The target is bacterial ribosome recycling factor.

Target sequence: MDNDIKQKLHEVKEWLQKEYSSIRTGQANPALLDSVKVESYGSFMSINQVGSIGVEDARTLRISVWDNSQIAALERAVRESDLGVSIVTDSSGLRVIFPELTSERRVQLLKLAKSKLEDARISVRAVRDEAMKAIDKSEKDGDIGEDEKFSQREGVQSAVDDANRSLEELFTGKEAELNK

Starting binder sequence: SERAESEAEAKRLFDEAVELLEEMVAEGIASEENRRLLSALKRLGPEIQLRFLGAEGMRNFMREEVEALREARAAQ

In silico complex, binder last:
């Protein structure tokens, strides 16, 4: 019983984490380059196959190539992608610069993040109500006494409080990310 | 099976709740809480609700929501 509710609450948290990972924030993230293919030696390669990707600052990725002759192909591949980035090339690679979010877009994404938090909170309430009903039924059926019912209901509420706190932390983290 | 019957009932109740909420919005009688619930249900969908609550949990939750919506609508 206790493990079942904690697993259901964990599923809600994982869902919100995944939803937030899909909200693009303008922050530099090497994963954003996963779709970019570089034409090299007659075949198409991922950026990781032609060099290393590092985060230089909040909006800048640094790509250092293994072979400097690949810089032009790398620049062309990034420029031809639909990422909406600026590129600065040097002798050992390039910088991929992500534009800042507009104030309007930032507000829109914050609203989206908040509404997904509300979706998760509705789901937590449903999980709580189902667990409380199961406990009440067990007491009515004679499977547990009044003291056990009270103790189990307090355990459910504690798990729910922890889950809601975790969801708020996810939102606060996304909010901070969107404000960078 | 009992699980399969609960799941089918849960999905029917999910669809009914969405229908009721959409009708109440169109009639101009949906509360702010009703609008938030409708948005949540449409974004999550029945499969995600089933994942979070299980078949019995989803059925029970959706049954209560449908009944509350019918009562609220009837009071108008």

Every structure and every verdict on binding here is a computed prediction, and none has been measured.

## Candidate 1: F61Y

Q: Phe61, in the binder's fourth helix, rests against the target's Ala126. What does F61Y do by adding a hydroxyl to its ring?

A: Predicted affinity increases greatly, and this candidate becomes the incumbent, the best design so far. Tyr61 rests against the same alanine, so the contacts do not explain the gain. A ring with a polar tip may suit the charged surface around Ala126.

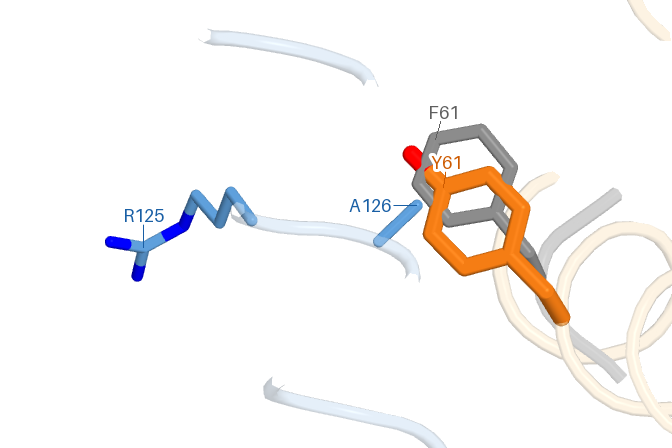
F61Y beside the target's Arg125 and Ala126, with the old side chain gray, the new one orange and target residues blue. In every panel, a dashed line is a polar contact in that particular model; the discussion ignores those that don't recur across predictions.

## Candidate 2: A40F

Q: Ala40, in the binder's second helix, sits against the target's Asp119 and Ile122. How does the much larger side chain of A40F fare?

A: It is expected to hurt badly, and Ala40 stays. The binder can no longer be placed reliably on the target. The likely reason is that the helices come close together here, leaving room for a methyl group but not for a ring.

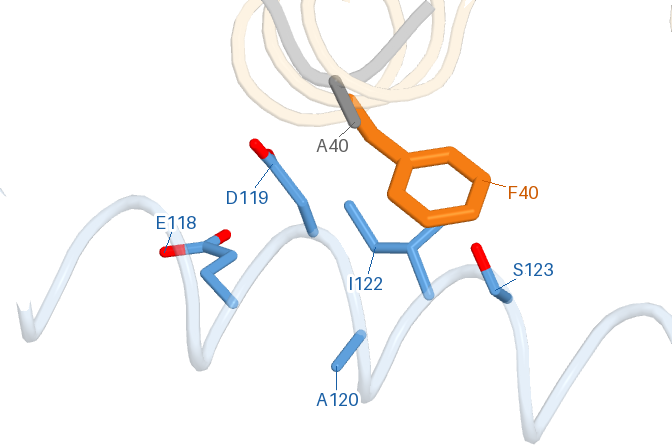
A40F, overlaid on the earlier design's pose, near the target's Asp119, Ile122 and Ser123.

## Candidate 3: R43H

Q: Arg43, also in the binder's second helix, lies against the target's Asp119 and forms a salt bridge with it. What follows from R43H?

A: Predicted affinity increases, and the substitution joins the incumbent. His43 still lies against Asp119, with a hydrogen bond replacing the salt bridge. A compact ring may satisfy the aspartate while giving up less freedom of movement than a long, flexible arginine.

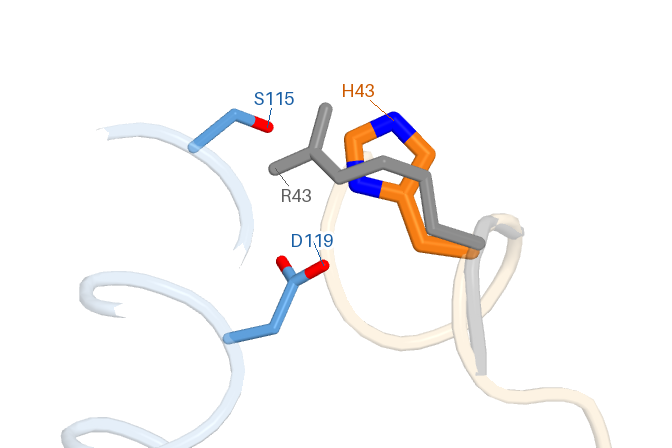
R43H with the target's Ser115 and Asp119.

## Candidate 4: E5R

Q: Glu5, in the binder's first helix, has no lasting contact with the target. Does reversing its charge with E5R matter?

A: Predicted affinity decreases sharply, so Glu5 is kept. Arg5 makes no lasting contact either, and the interface offers no explanation. One possibility is that a positive charge near the start of a helix, where negative charge is usually stabilizing, unsettles the binder itself.

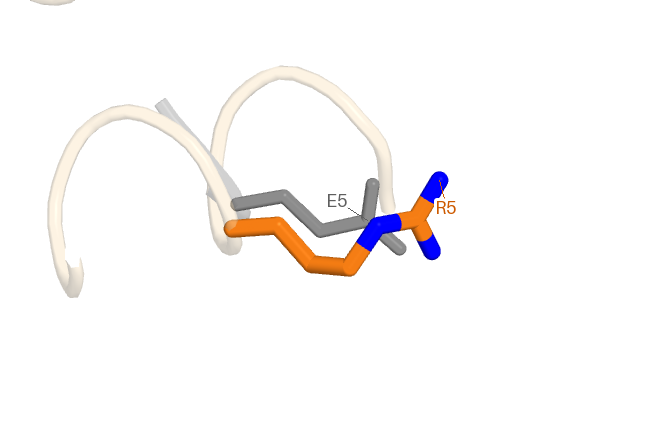
E5R, with no target residue close enough to be drawn.

## Candidate 5: A72E

Q: Ala72, late in the binder's fourth helix, also makes no regular contact with the target. What comes of adding a charge with A72E?

A: Predicted affinity is essentially unchanged, and the incumbent stands. Glu72 finds no partner on the target. Glutamate is comfortable in a helix and probably just faces water here.

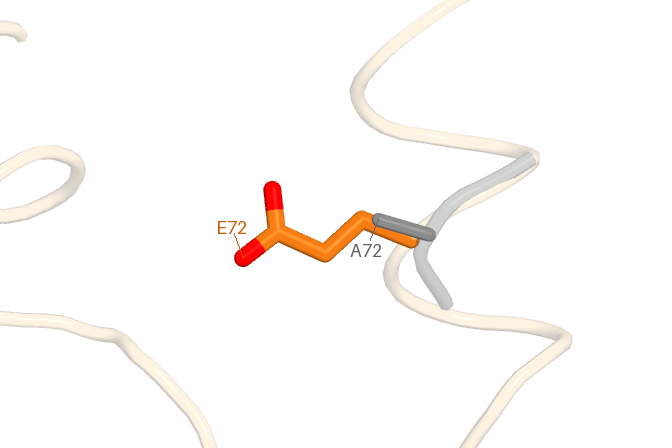
A72E, with no target residue near enough to appear.

## Candidate 6: E33N, R36E and R51E

Q: The binder's Glu33 and Arg36, in the second helix, form salt bridges with the target's Arg125 and Glu118, respectively. Its Arg51, in the third, pairs with the target's Glu11. What happens with E33N, R36E and R51E together?

A: The set is expected to hurt severely and is dropped. No dependable binding arrangement emerges. Asparagine removes a charge, and each new glutamate would face an acidic target residue, so attraction plausibly turns to repulsion. The share of each substitution is unknown.

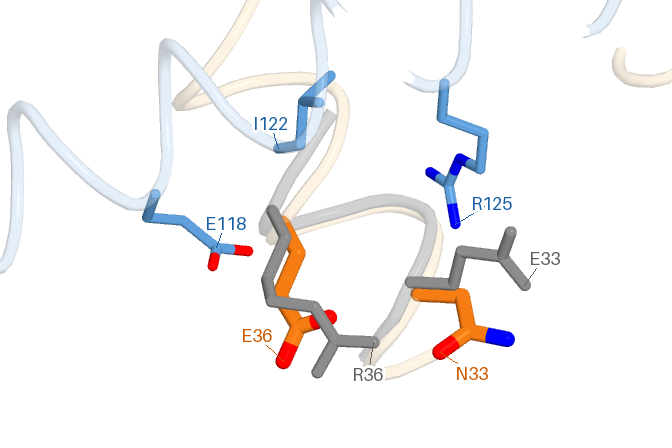
R36E and E33N, overlaid on the earlier design's pose, with the target's Glu118, Ile122 and Arg125.

## Candidate 7: Y61F

Q: The binder's Tyr61 rests against the target's Ala126. With His43 now in place, what is the effect of removing the hydroxyl through Y61F?

A: Predicted affinity decreases steeply, and Tyr61 remains. Phe61 still meets Ala126, so again the contacts do not account for the difference. The comparison has now favored the hydroxyl in both directions, with either arginine or histidine at binder position 43.

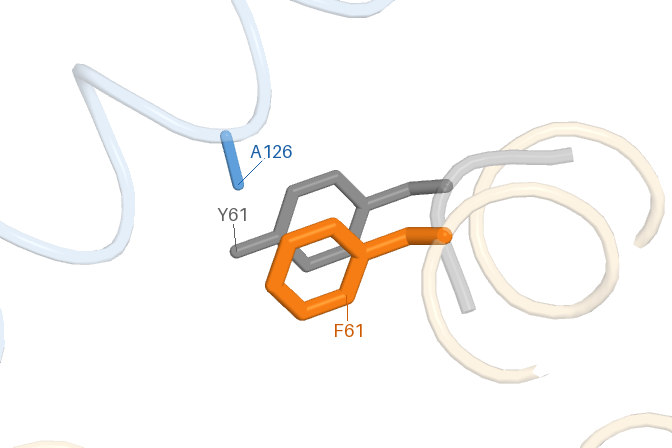
Y61F beside the target's Ala126.

## Candidate 8: E33Q, L37F and F52L

Q: In the binder, Glu33 pairs with the target's Arg125, and Leu37 grazes the target's Ile122. Phe52, in the third helix, nestles among the target's Glu11, Val12, Trp15 and Ser123. How do E33Q, L37F and F52L fare together?

A: They are expected to hurt a great deal, and none is kept. The binder's placement becomes uncertain. Leucine may be unable to fill the space that Phe52's flat ring occupies, but the lost charge at position 33 and the added bulk at 37 could also contribute.

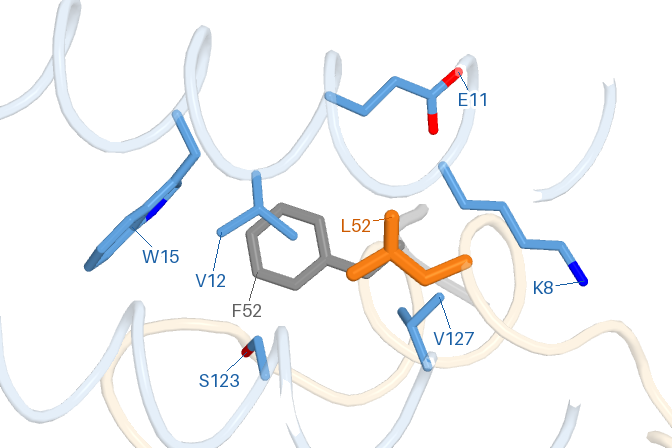
F52L among target residues including Glu11, Val12, Trp15 and Ser123.

## Candidate 9: F14Y, I29L and F52L

Q: The binder's Phe14, in the first helix, and Ile29, in a loop, have no persistent target contacts, while Phe52 sits by the target's Val12 and Trp15. What does combining F14Y, I29L and F52L do?

A: Predicted affinity again decreases heavily, with no reliable placement, and the incumbent holds. F52L is shared with the previous candidate, which strengthens the suspicion that the ring matters. It is not isolated, however, and the other substitutions could disturb the binder's fold.

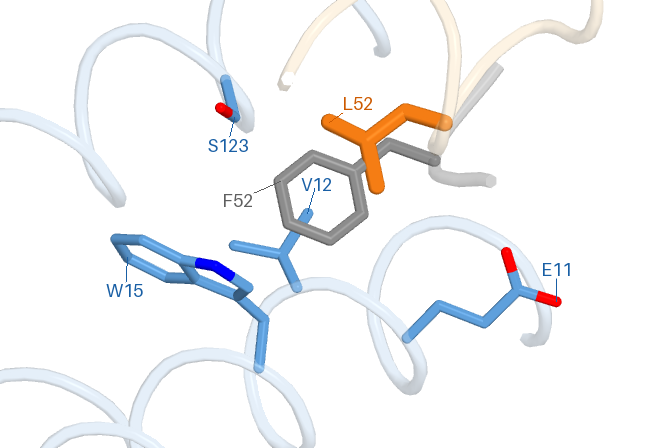
F52L with the target's Glu11, Val12, Trp15 and Ser123.

## Candidate 10: R51K, L53I and E56N

Q: The binder's Arg51 pairs with the target's Glu11. Its Leu53 lies against the target's Ala126 and Val127 and makes a backbone hydrogen bond to Lys8, while its Glu56 has no regular partner. What is the effect of R51K, L53I and E56N?

A: This trio is expected to hurt greatly and is set aside. The predicted complex is too uncertain to give new contacts. Lysine keeps the charge but has less reach, and isoleucine branches close to the backbone, so either might spoil the fit. No single cause can be assigned.

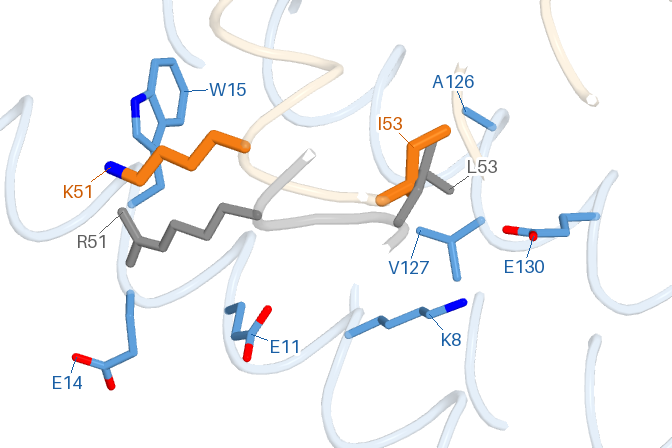
L53I and R51K near the target's Lys8, Glu11, Ala126 and Val127.

## Candidate 11: E19A, Q49M and M62F

Q: The binder's Glu19, Gln49 and Met62 lie in its first, third and fourth helices, and none touches the target consistently. What do E19A, Q49M and M62F bring?

A: Together they are expected to help, and all three enter the incumbent. Met49 brushes the target's Ser123 and Ala126, while Ala19 and Phe62 remain out of contact. The binder's Tyr61 now reaches the target's Asp129, and its Leu53 loses touch with Ala126. A more hydrophobic rim or a better-filled binder core might explain the gain, but the credit belongs to the set.

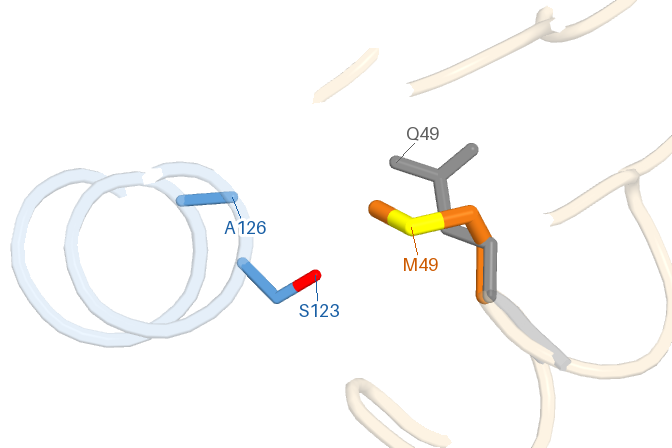
Q49M beside the target's Ser123 and Ala126.

## Candidate 12: N60R

Q: Asn60, in the binder's fourth helix, only skims the target's Glu130. What does N60R do by placing a positive charge there?

A: Predicted affinity stays about level, so Asn60 is retained. Arg60 forms a salt bridge with Glu130, but the binder's Tyr61 loses its contact with the target's Asp129. The two changes may cancel, and a salt bridge exposed to water often adds little.

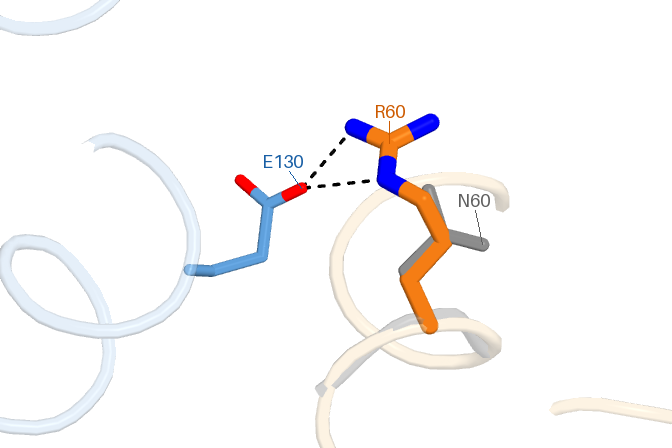
N60R with the target's Glu130.

## Candidate 13: L44M

Q: Leu44, in the binder's second helix, presses against the target's Trp15 and Asp119. How does another hydrophobic residue do in L44M?

A: A large decrease in predicted affinity keeps Leu44 in place. Met44 touches the same residues, and the binder's Glu33 even regains a salt bridge with the target's Arg125, so the contacts leave the loss unexplained. Branched leucine may fit beside the tryptophan more snugly than slender, flexible methionine.

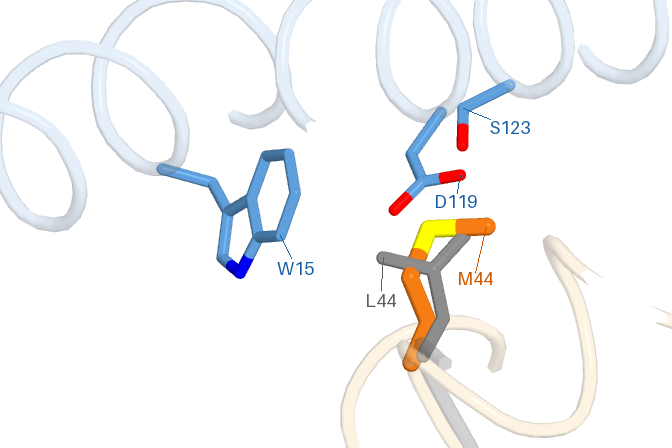
L44M with the target's Trp15, Asp119 and Ser123.

## Candidate 14: L37Q, I48V and R51M

Q: The binder's Leu37 grazes the target's Ile122. In its third helix, Ile48 leans on the target's Trp15 and Arg51 pairs with Glu11. What results from L37Q, I48V and R51M?

A: The combination is expected to hurt and is not adopted. Gln37 still grazes Ile122, the shorter Val48 only just reaches Trp15, and Met51 lies against Trp15 with the salt bridge gone. That new contact apparently cannot make up for the other changes, whose effects cannot be separated.

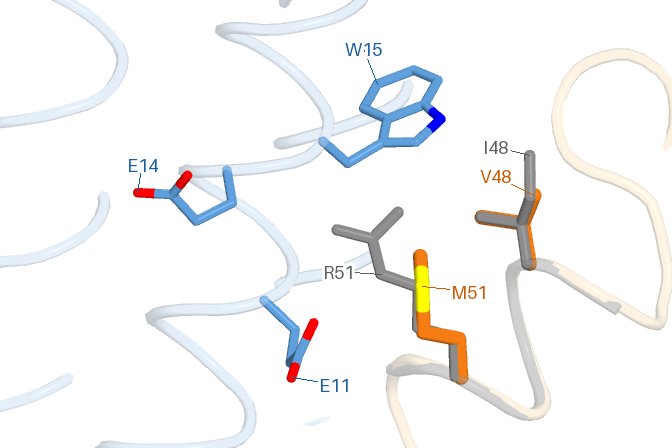
R51M and I48V with the target's Glu11, Glu14 and Trp15.

## Candidate 15: A40R

Q: The binder's Ala40 sits against the target's Asp119 and Ile122. What happens when A40R puts a long, positive side chain by that aspartate?

A: Predicted affinity decreases substantially, and Ala40 stays. Arg40 keeps the old contacts, adds a salt bridge to Asp119, hydrogen-bonds to the target's Ser115 and lies along Glu118. Elsewhere, the binder's Leu53 regains the target's Ala126, while its Tyr61 loses contact with Glu130. As with phenylalanine, bulk here probably disrupts the close approach of the helices, at a cost the extra contacts do not repay.

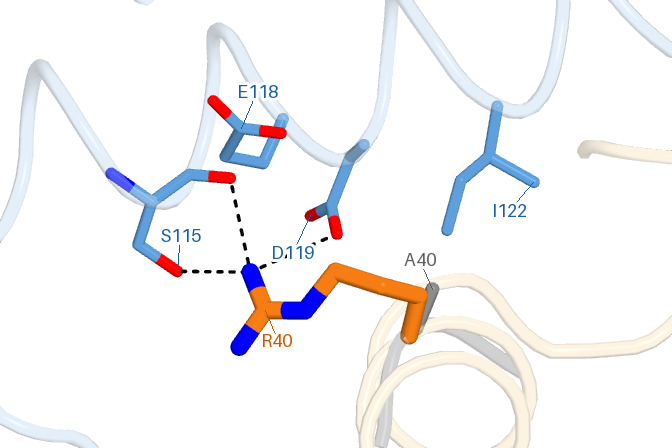
A40R, with the old binder overlaid on the new pose, near the target's Ser115, Glu118, Asp119 and Ile122.

## Candidate 16: A40F, I48V and Y61I

Q: The binder's Ala40 meets the target's Asp119 and Ile122, its Ile48 meets Trp15, and its Tyr61 lies across Ala126, Asp129 and Glu130. How do A40F, I48V and Y61I behave together?

A: They are expected to hurt badly, leaving the incumbent unchanged. No trustworthy binding arrangement is found. A40F alone was already very costly in an earlier background and may be enough, so this says little about the other two substitutions.

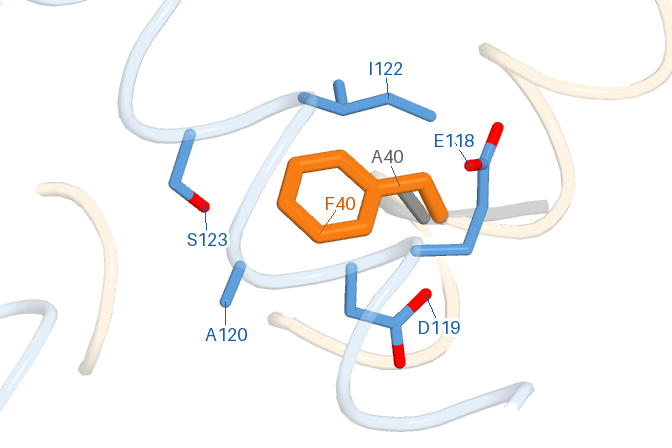
A40F, overlaid on the earlier design's pose, near the target's Glu118, Asp119 and Ile122.

## Candidate 17: A40G, G57K and N60Q

Q: The binder's Ala40 sits against the target's Asp119 and Ile122. In its fourth helix, Gly57 lightly touches the target's Lys8 and Glu130, and Asn60 skims Glu130. What follows from A40G, G57K and N60Q?

A: Predicted affinity decreases sharply, the binder's placement becomes unreliable, and the set is discarded. Gly40 loses the methyl group and may loosen its helix, while Lys57 may crowd a tight spot. Since the substitutions come together, these remain guesses.

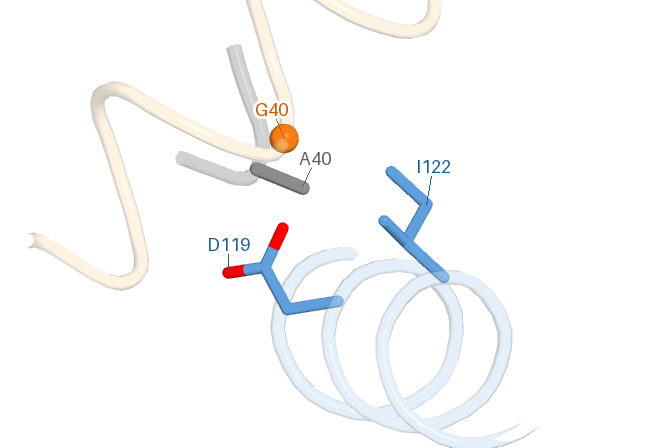
A40G with the target's Asp119 and Ile122.

## Candidate 18: L37F

Q: Leu37, in the binder's second helix, grazes the target's Ile122. What does L37F do on its own?

A: Predicted affinity hardly moves, and Leu37 is kept. Phe37 rests more fully against Ile122, suggesting that this edge has spare room but little to offer. It also hints that L37F was not the main problem in candidate 8, although the background has since changed.

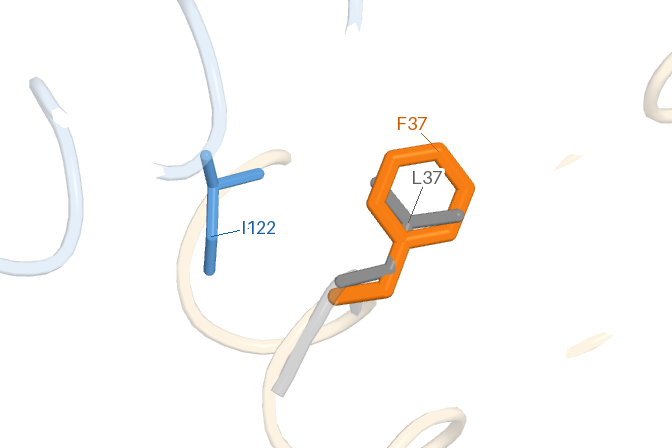
L37F beside the target's Ile122.

## What the predictions favor

The best design overall is candidate 11, which carries E19A, R43H, Q49M, F61Y and M62F. Its predicted affinity is far higher than the starting binder's, and its interface is modelled with confidence.

Final binder sequence: SERAESEAEAKRLFDEAVALLEEMVAEGIASEENRRLLSALKHLGPEIMLRFLGAEGMRNYFREEVEALREARAAQ

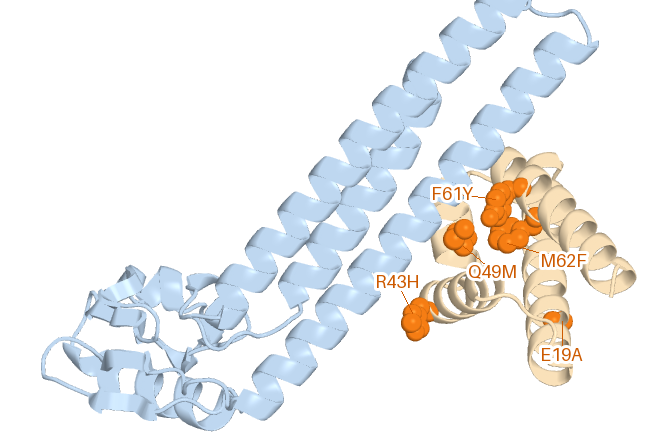
The final complex, with the target pale blue, the binder pale orange and the side chains that differ from the start shown as orange spheres.

The predictions favor a hydrophobic cluster around the target's Trp15, supplied by the binder's Leu44, Ile48 and Phe52. Leucine is strongly preferred to methionine at 44, while support for the other two comes from their contacts and from combined substitutions. Nearby, the binder's Arg51 pairs with the target's Glu11, and its Leu53 touches Val127 and hydrogen-bonds through its backbone to Lys8.

Opposite the target's Asp119 and Ile122, the favored binder residues are a small alanine at 40 and a hydrogen-bonding histidine at 43. Across the target's Ala126, Asp129 and Glu130, they favor tyrosine at binder position 61, hydroxyl included, with the binder's Glu64 lying against the target's Lys133. Ala19, Met49 and Phe62 are supported as a group.

The predictions argue against bulk at binder position 40, arginine at 5 and, less directly, acidic residues facing the target's Glu11 and Glu118. Extra contacts from binder positions 37 and 60 bring no expected gain, so this target appears to reward a close fit more than added contacts.